# Shaping a minibinder against the thioesterase PaaI

The target is PaaI, an acyl-coenzyme A thioesterase from Pseudomonas that contains an HGG motif. The site is a methionine-rich surface formed by two helical stretches and nearby loops, and the binder has 92 residues. Every structure and effect described here comes from computation, with nothing measured.

Target sequence: MSDLLDVSQASTMLRQMLPLYESIGLTVEHMSDVLECSVPFSRHNQNHLGTLHAGVQWSAAEMLGGLLYMTHMQTLGNCSPVVCEVSIKFLKAATSRIRARTRFDADQVQALKATLDSENKAFFDLNIELLDDADLVVSTVVAKYRYRRVNP

Starting binder sequence: SEEEKRKLRKLKRALENAKPEDLYETVKNADPDVWKYMMIYDSESFLKMAKILADMLQIKKNGVYLPASQKKLEELRKKAIKEIEKALKEIN

Predicted starting complex, target first:
């Protein structure tokens, strides 16, 4: 078994590193081929209409690029992840706790590693769903990331 | 950078000077940038530090003043300092 963080440890570290995630109550739920985090339907996270603030939805989805790195950092090695572009579509009102979820399987991780090893940088997209407590998709996101080697 | 190194050295000194019972809070209250720099420059040391923090928290829950806890906390102090030193070598 590797020395990878579990979801509780990852949640703690993300909140320690990034006060935004502490402020919105972000919690890591899955760190495998499925990457998932959640944010509560707290008063802090609501907009003026009483639905989940668009910025909170954006933040939960965007964090999955960093979660990918935390999940696979022993494989990928030292690199610096940066978001390049985020496109979000709001499909339904978000009125519960929301989970941002994507899949990034082992073949994709290996392809990313191969590109980083040869090019010192790599670009990839995450296709993300935001789900309410009824498992309805309330928003979709395409997030584009760049990873760069540090000290190649 | 020297700024990045200075922040890691500040945590190292804080760990060297803390009482065993204060080690968890010392690491927990470290500048968030220390965690970011460790993750970026030396992900292995980052993972080990995260595990050390979790172990310190468990000891705090079990009773920080117990002789066994004090002994384990001294071991964790040494490990934490070692990981910071490893990360410092990776920063230019």
């Amino acid at each position: 078994m590797s020395d990878l963080l579990d979801v509780s440890q990852a949640s703690t570290m993300l909140r320690q590193m990034l006060p935004l995630y502490e402020s919105i109550g972000l919690t890591v739920e899955h760190m495998s081929d499925v990457l998932e985090c959640s944010v509560p339907f707290s008063r802090h996270n609501q907009n003026h209409l009483g639905t989940l603030h668009a910025g909170v939805q954006w933040s939960a989805a965007e964090m999955l690029g960093g979660l990918l790195y935390m999940t696979h950092m022993q494989t990928l090695g030292n690199c610096s992840p940066v978001v390049c572009e985020v496109s979000i579509k709001f499909l339904k009102a978000a009125t519960s706790r929301i989970r941002a979820r994507t899949r990034f399987d082992a073949d994709q991780v290996q392809a990313l590693k191969a590109t980083l090893d040869s090019e010192n940088k790599a670009f990839f997209d995450l296709n993300i769903e935001l789900l309410d407590d009824a498992d309805l998709v309330v928003s979709t996101v395409v997030a584009k990331y760049r990873y760069r080697r540090v000290n190649p | 950078s020297e700024e990045e190194k200075r922040k890691l050295r500040k945590l190292k000194r804080a760990l060297e000077n803390a009482k065993p019972e204060d080690l968890y809070e010392t690491v927990k209250n470290a500048d968030p940038d220390v965690w970011k720099y460790m993750m970026i420059y030396d992900s292995e040391s980052f993972l080990k530090m995260a595990k050390i923090l979790a172990d310190m928290l468990q000891i705090k829950k079990n009773g920080v003043y117990l002789p066994a806890s004090q002994k384990k906390l001294e071991e964790l102090r040494k490990k934490a300092i070692k990981e910071i030193e490893k990360a410092l070598k990776e920063i230019n």

At the start, binder Pro32, Trp35 and Met39 in helix 3, with Phe46, Leu47 and Ala50 in helix 4, cover target Met13, Met17 and Met73. The loop between these helices hydrogen-bonds to target Asn78. Each round mutates the binder and compares the result with the reference, the best design so far.

## Round 1: Y41L, N92S

Y41L with N92S is predicted to be unfavorable for binding. In the reference, binder loop residue Tyr41 rests on target Val150 and makes a backbone hydrogen bond to Asn78, while the binder's terminal Asn92 bonds to target Asn151. Both replacements are smaller and may fall short of their partners, but the variant has no reliable pose to check. The reference stays.

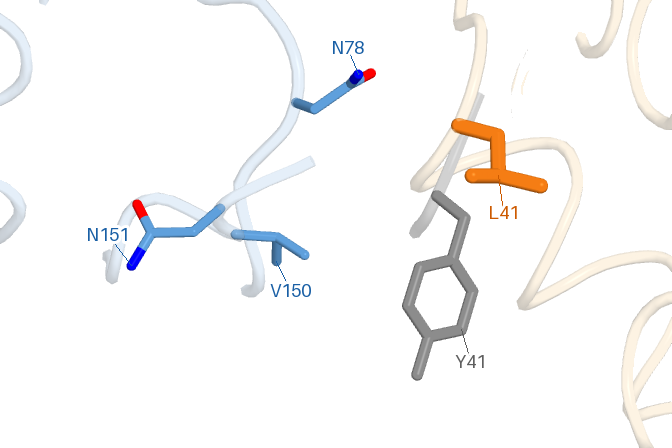
Y41L near target Asn78, Val150 and Asn151, with the old side chain gray, the new one orange and target residues blue. These views use one predicted model apiece and draw its polar contacts as dashes; the text counts only contacts that most of the models share.

## Round 2: F46Y, L47M, L53E

Together, F46Y, L47M and L53E severely compromise predicted affinity and are discarded. All lie in helix 4. Binder Phe46 contacts target Met13, Met17 and Met73, Leu47 meets target Leu5, Met73 and Gln74, and Leu53 grazes target Met13. Burying a hydroxyl or carboxylate beside methionines could cost water contacts without replacing them, although the variant's placement is too uncertain to tell.

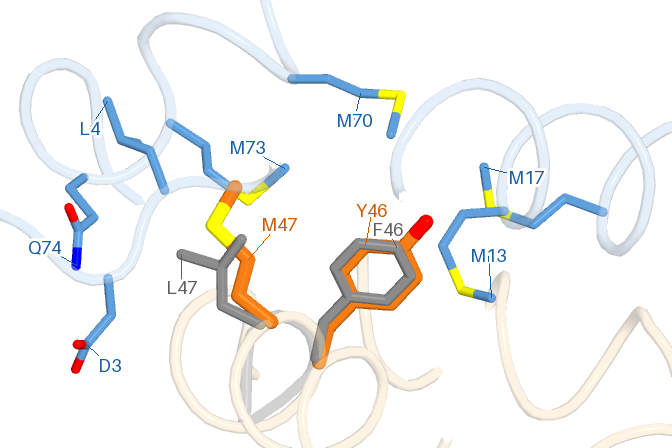
L47M and F46Y laid onto the earlier pose, near target Met13, Met17, Met73 and Gln74.

## Round 3: K28M, I40Q, D42E

K28M, I40Q and D42E, when placed in the reference, leave predicted binding about where it was. In helix 2, binder Met28 touches target Gln16 as the lysine did. Binder Gln40 keeps isoleucine's contact with target Val150 and adds a hydrogen bond to Ser80, while Glu42, like the aspartate, only brushes target Asn78. An extra hydrogen bond need not bring a net gain, and the reference is unchanged.

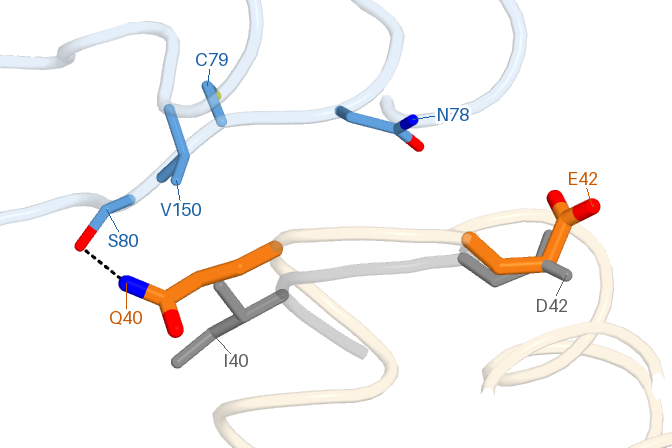
I40Q and D42E near target Asn78, Cys79, Ser80 and Val150.

## Round 4: D42Y, K51V

Our model suggests that D42Y with K51V hinders recognition of the target, so neither is kept. Binder Lys51 in helix 4 hydrogen-bonds to the backbone of target Leu4, which a valine side chain cannot do. Tyrosine also adds bulk where binder Asp42 skims target Asn78. Without a dependable pose, either explanation remains open.

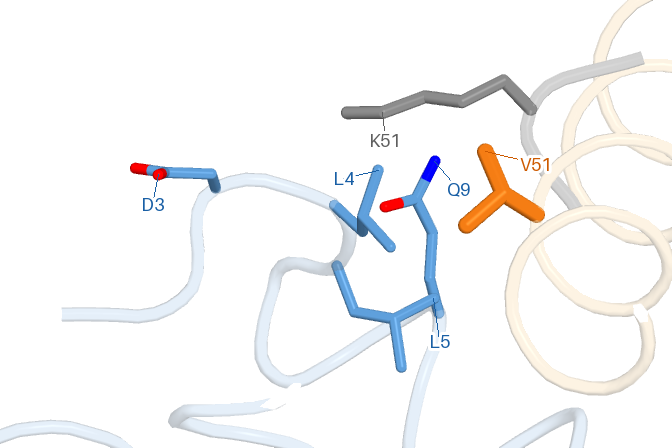
K51V near target Asp3, Leu4, Leu5 and Gln9.

## Round 5: F46H, L53Y

The F46H/L53Y variant, modelled with the target, is seemingly a much weaker binder and is dropped. Histidine puts a smaller, polar ring where binder Phe46 meets three target methionines, and tyrosine enlarges position 53 beside target Met13. No convincing complex emerges. As in round 2, both positions change, so their effects cannot be separated.

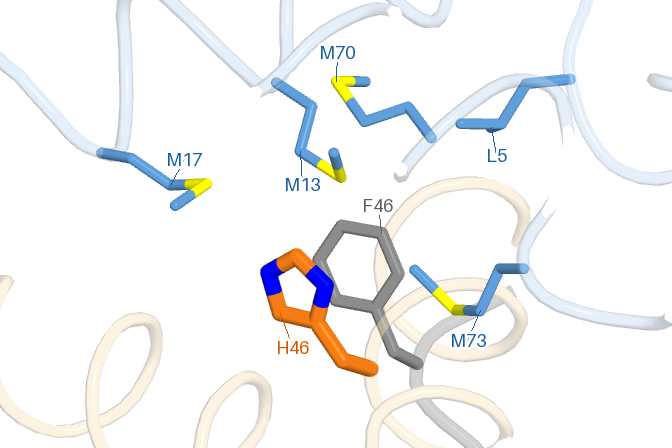
F46H near target Met13, Met17, Met70 and Met73.

## Round 6: K28M, S43A, L47S

In the K28M/S43A/L47S variant, predicted recognition is poorer than in the reference, which stands. Alanine lacks the hydroxyl of binder loop residue Ser43, a hydrogen-bond partner of target Asn78. Serine at 47 gives up most of the side chain that covered target Leu5 and Met73. The pose is unresolved, but these losses seem likelier causes than K28M, which appeared in the neutral round 3.

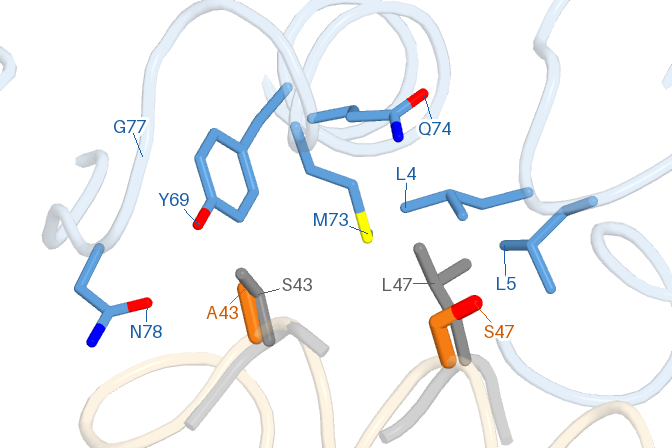
S43A and L47S near target Leu5, Met73, Gln74 and Asn78.

## Round 7: K36R, M39K, S43A

The combination of K36R, M39K and S43A is computed to be unfavorable for binding and is set aside. Binder Lys36 hardly reaches target Met17, whereas Met39 nestles against target Met17, Tyr69 and Met73. A charge probably suits that nonpolar site badly. However, the Ser43 hydroxyl is also gone, and the variant cannot be placed with confidence.

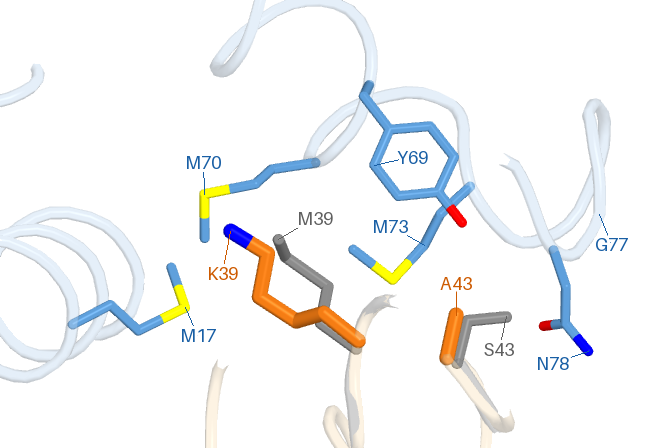
S43A and M39K laid onto the earlier pose, near target Met17, Tyr69, Met73 and Asn78.

## Round 8: S43F, F46M, L47Y

S43F, F46M and L47Y jointly compromise predicted affinity, and the reference remains. All three binder positions originally touch target Met73. Two new rings and the loss of another may reshape this face too much, which suggests that hydrophobicity alone is insufficient. The model offers no trustworthy arrangement to confirm this.

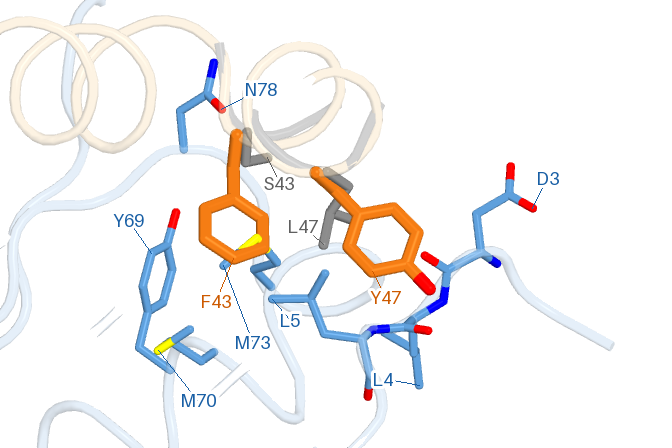
L47Y and S43F laid onto the earlier pose, near target Leu5, Tyr69, Met73 and Asn78.

## Round 9: I40L, L47R, A54V

I40L, L47R and A54V, when placed in the reference, shift predicted binding strongly in the favorable direction. Binder Ala54 in helix 4 scarcely reached target Gln9, but the larger valine lies against Gln9, Thr12 and Met13. Position 40 trades target Val150 for Pro152 and a backbone hydrogen bond to Asn78. Binder Arg47 keeps target Gln74 and meets Leu4 in place of Leu5 and Met73.

The binder also moves. Its Met39 gains target Met13 and Met70, while its Tyr41 and Ser43 lose their hydrogen bonds to target Asn78. Fuller nonpolar packing may outweigh those bonds, although no single mutation can be credited. This variant becomes the reference.

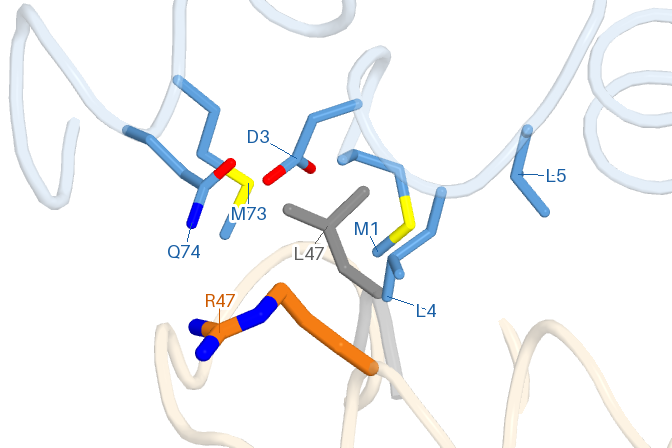
L47R near target Leu4, Leu5, Met73 and Gln74.

## Round 10: A50E, L57H

Our model suggests that A50E with L57H greatly hinders recognition, and both are rejected. In helix 4, binder Ala50 now sits against target Met1 and Met13, and Leu57 against target Thr12 and Gln16. Glutamate plausibly brings too much bulk and charge to the methionines, and histidine may fit less well than leucine. No credible pose is found.

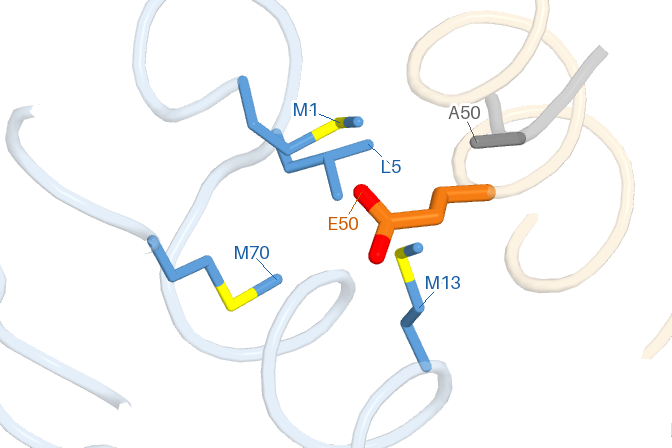
A50E laid onto the earlier pose, near target Met1, Leu5, Met13 and Met70.

## Round 11: D42A, R47L

The modelled D42A/R47L variant is seemingly a stronger binder and becomes the reference. Binder Ala42 settles on target Met73, which the aspartate only grazed. The restored Leu47 contacts target Met73 and Gln74, where arginine met Leu4 and Gln74. Replacing two charged groups with nonpolar ones probably suits the methionine, despite a few contacts lost elsewhere. The gain also suggests that arginine was not what drove round 9.

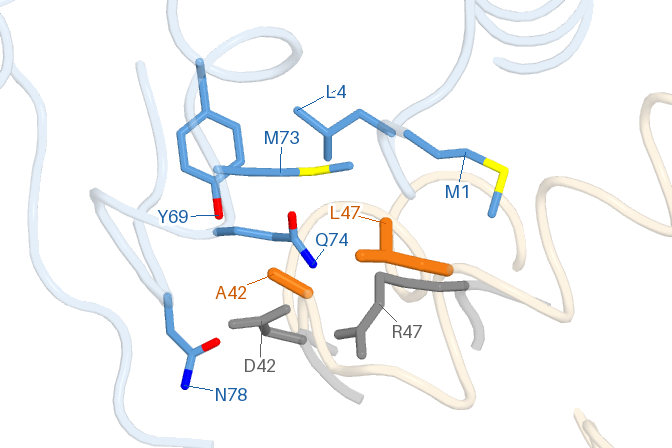
R47L and D42A near target Leu4, Met73, Gln74 and Asn78.

## Round 12: Y41M, K51D, L57V

In the Y41M/K51D/L57V variant, predicted recognition is far poorer than in the reference, which is retained. Binder Lys51 bonded to the backbone of target Asp3 and leaned on Leu5, whereas the short, acidic Asp51 barely reaches target Gln9. Valine at 57 loses target Thr12 and Gln16. The binder shifts, and new contacts, including its Met41 on target Pro152, apparently cannot compensate.

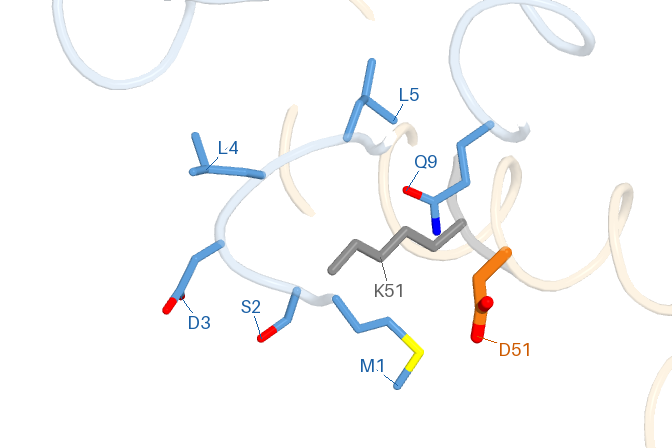
K51D near target Asp3, Leu4, Leu5 and Gln9.

## Round 13: P32L, M39F, Y41T

The set P32L, M39F and Y41T is predicted to be unfavorable for binding and is not adopted. Binder Leu32 improves on proline's light touch by reaching target Met17 and Pro19, and position 41 remains marginal. Binder Phe39 keeps target Met17, Tyr69 and Met70 but loses Met13, Met73 and a backbone hydrogen bond to Tyr69. A rigid ring may follow this surface less closely than flexible methionine.

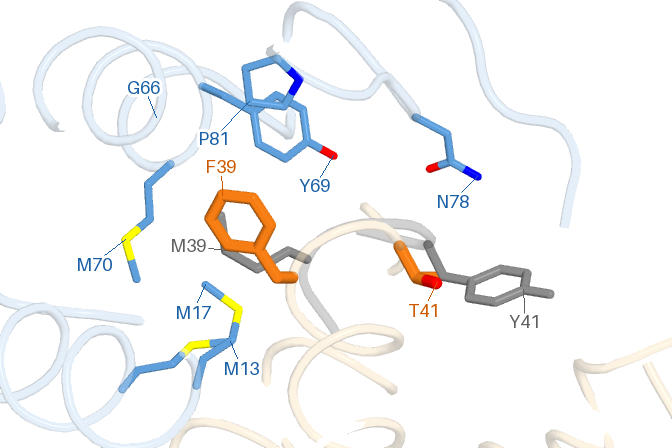
M39F and Y41T near target Met13, Met17, Tyr69, Met70 and Asn78.

## Round 14: Y41D, L57I, Q58I

Y41D, L57I and Q58I sharply compromise predicted affinity, so the reference holds. Binder Gln58, just beyond helix 4, hydrogen-bonds to target Ser8 and Thr12; isoleucine loses these bonds and merely rests on Gln9. Binder Ile57 keeps leucine's partners, and Asp41 makes little contact, but Met39 loses target Tyr69 and Met73. Both the polar rim and the central packing may therefore suffer.

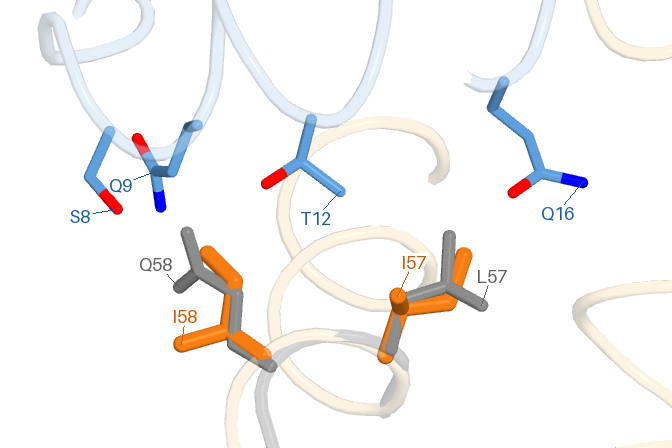
Q58I and L57I near target Ser8, Gln9, Thr12 and Gln16.

## Round 15: K28E, M39Q

K28E and M39Q, when placed in the reference, shift predicted binding unfavorably and are discarded. Binder position 28 keeps its backbone hydrogen bond to target Gln16. Binder Gln39, however, retains only target Tyr69 and loses all four methionine partners. Glutamine resembles methionine in length, so its polar amide is the likely problem.

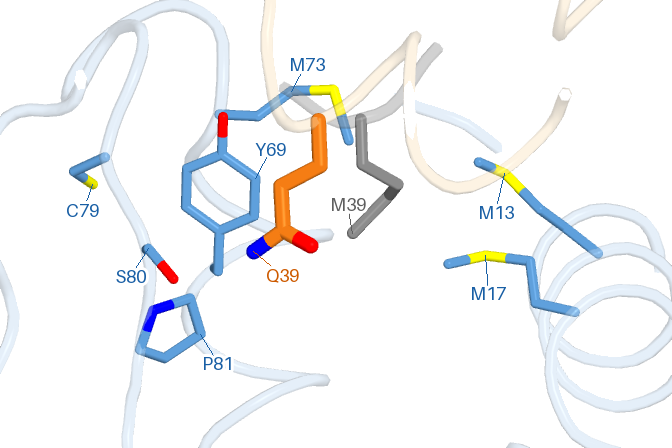
M39Q near target Met13, Met17, Tyr69 and Met73.

## Round 16: K36Q, L66K, K79E

Our model suggests that K36Q, L66K and K79E enhance recognition, and all three enter the reference. Binder Gln36 lies against target Met17, which lysine barely reached, perhaps because a neutral group is easier to accommodate there. Binder Pro32 also gains Met17, and Leu40 pairs its backbone with target Cys79, although Met39 loses target Tyr69. Binder positions 66 (strand 2) and 79 (helix 5) make no lasting target contact before or after, so contacts do not reveal their role.

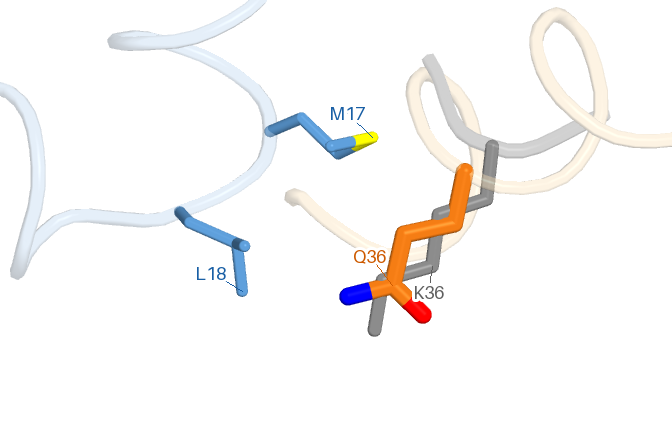
K36Q near target Met17 and Leu18.

## Round 17: W35Y, E90I

The modelled W35Y/E90I variant is seemingly a far weaker binder and is not kept. Binder Trp35 spans target Met13, Gln16 and Met17, whereas tyrosine reaches only Met17. Position 90 in helix 5 is peripheral in both designs. The binder moves and its Pro32, Gln36 and Met39 lose methionine contacts, suggesting that the broad indole helps seat helix 3.

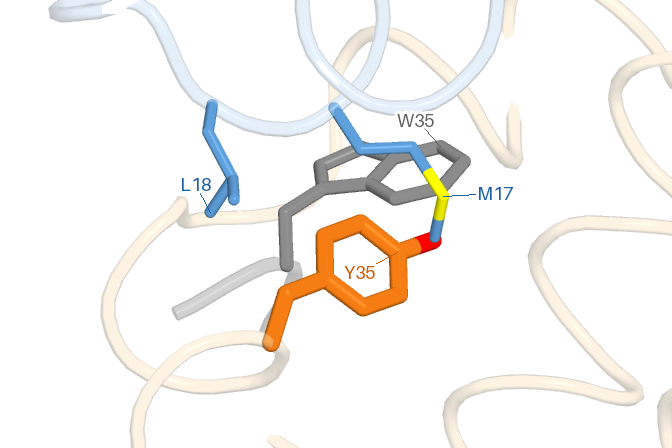
W35Y near target Met17 and Leu18, with the old binder laid onto the new pose.

## Round 18: L47K, I91Q

In the L47K/I91Q variant, predicted recognition is much poorer than in the reference, and both mutations are dropped. Binder Leu47 contacts target Met1, Leu4, Met73 and Gln74, and Ile91 rests on target Pro152. Both nonpolar side chains become polar, and no reliable pose results. Because arginine was accommodated at 47 in round 9, charge alone may not explain the loss.

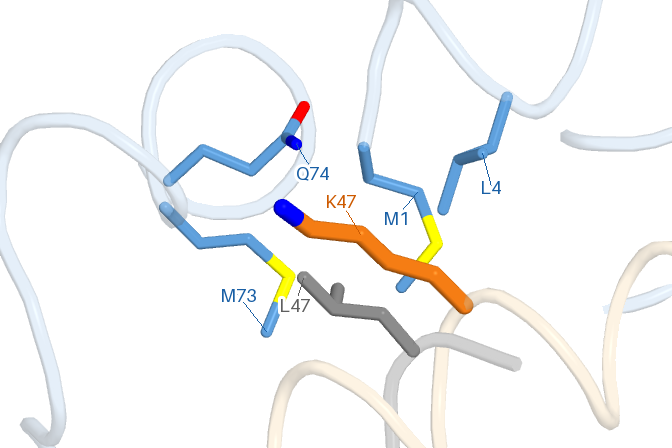
L47K laid onto the earlier pose, near target Met1, Leu4, Met73 and Gln74.

## What the target wants from a binder

The best design comes from round 16 and carries K36Q, I40L, D42A, A54V, L66K and K79E. It is predicted to bind far better than the start, with a confidently modelled interface.

Final binder sequence: SEEEKRKLRKLKRALENAKPEDLYETVKNADPDVWQYMMLYASESFLKMAKILVDMLQIKKNGVYKPASQKKLEELRKEAIKEIEKALKEIN

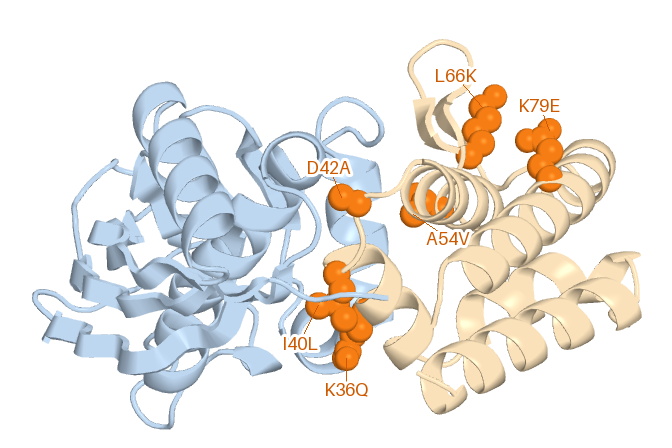
The final complex, with the target pale blue, the binder pale orange and side chains that differ from the start as orange spheres.

The predictions favor close, largely nonpolar coverage of the target's methionines. Binder Trp35 supplies a broad ring and Met39 a flexible chain over target Met13 and Met17, flanked by Pro32 and neutral Gln36. Small Ala42 and aliphatic Leu47 cover target Met73, small Ala50 fits against target Met1 and Met13, and Val54 and Leu57 extend the packing along helix 4.

At the rim, the predictions favor hydrogen bonding. Binder Lys51, Asp55, Gln58 and Tyr65 engage target Asp6, Ser8, Gln9 and Thr12 between them, while the backbones of binder Leu40 and Ala42 bond to target Tyr69, Asn78 and Cys79. Binder Tyr41 and Ile91 rest on target Pro152.

The changes to avoid appear to be polar or rigid replacements at binder position 39, a smaller ring at 35, a bulky charge at 50, and loss of the hydrogen-bonding side chains at 51 and 58. Every variant replacing binder Tyr41, Phe46 or Leu57 also fares worse, although Phe46 is not among the final contacts. Since mutations always come in groups, these preferences for individual positions remain inferences.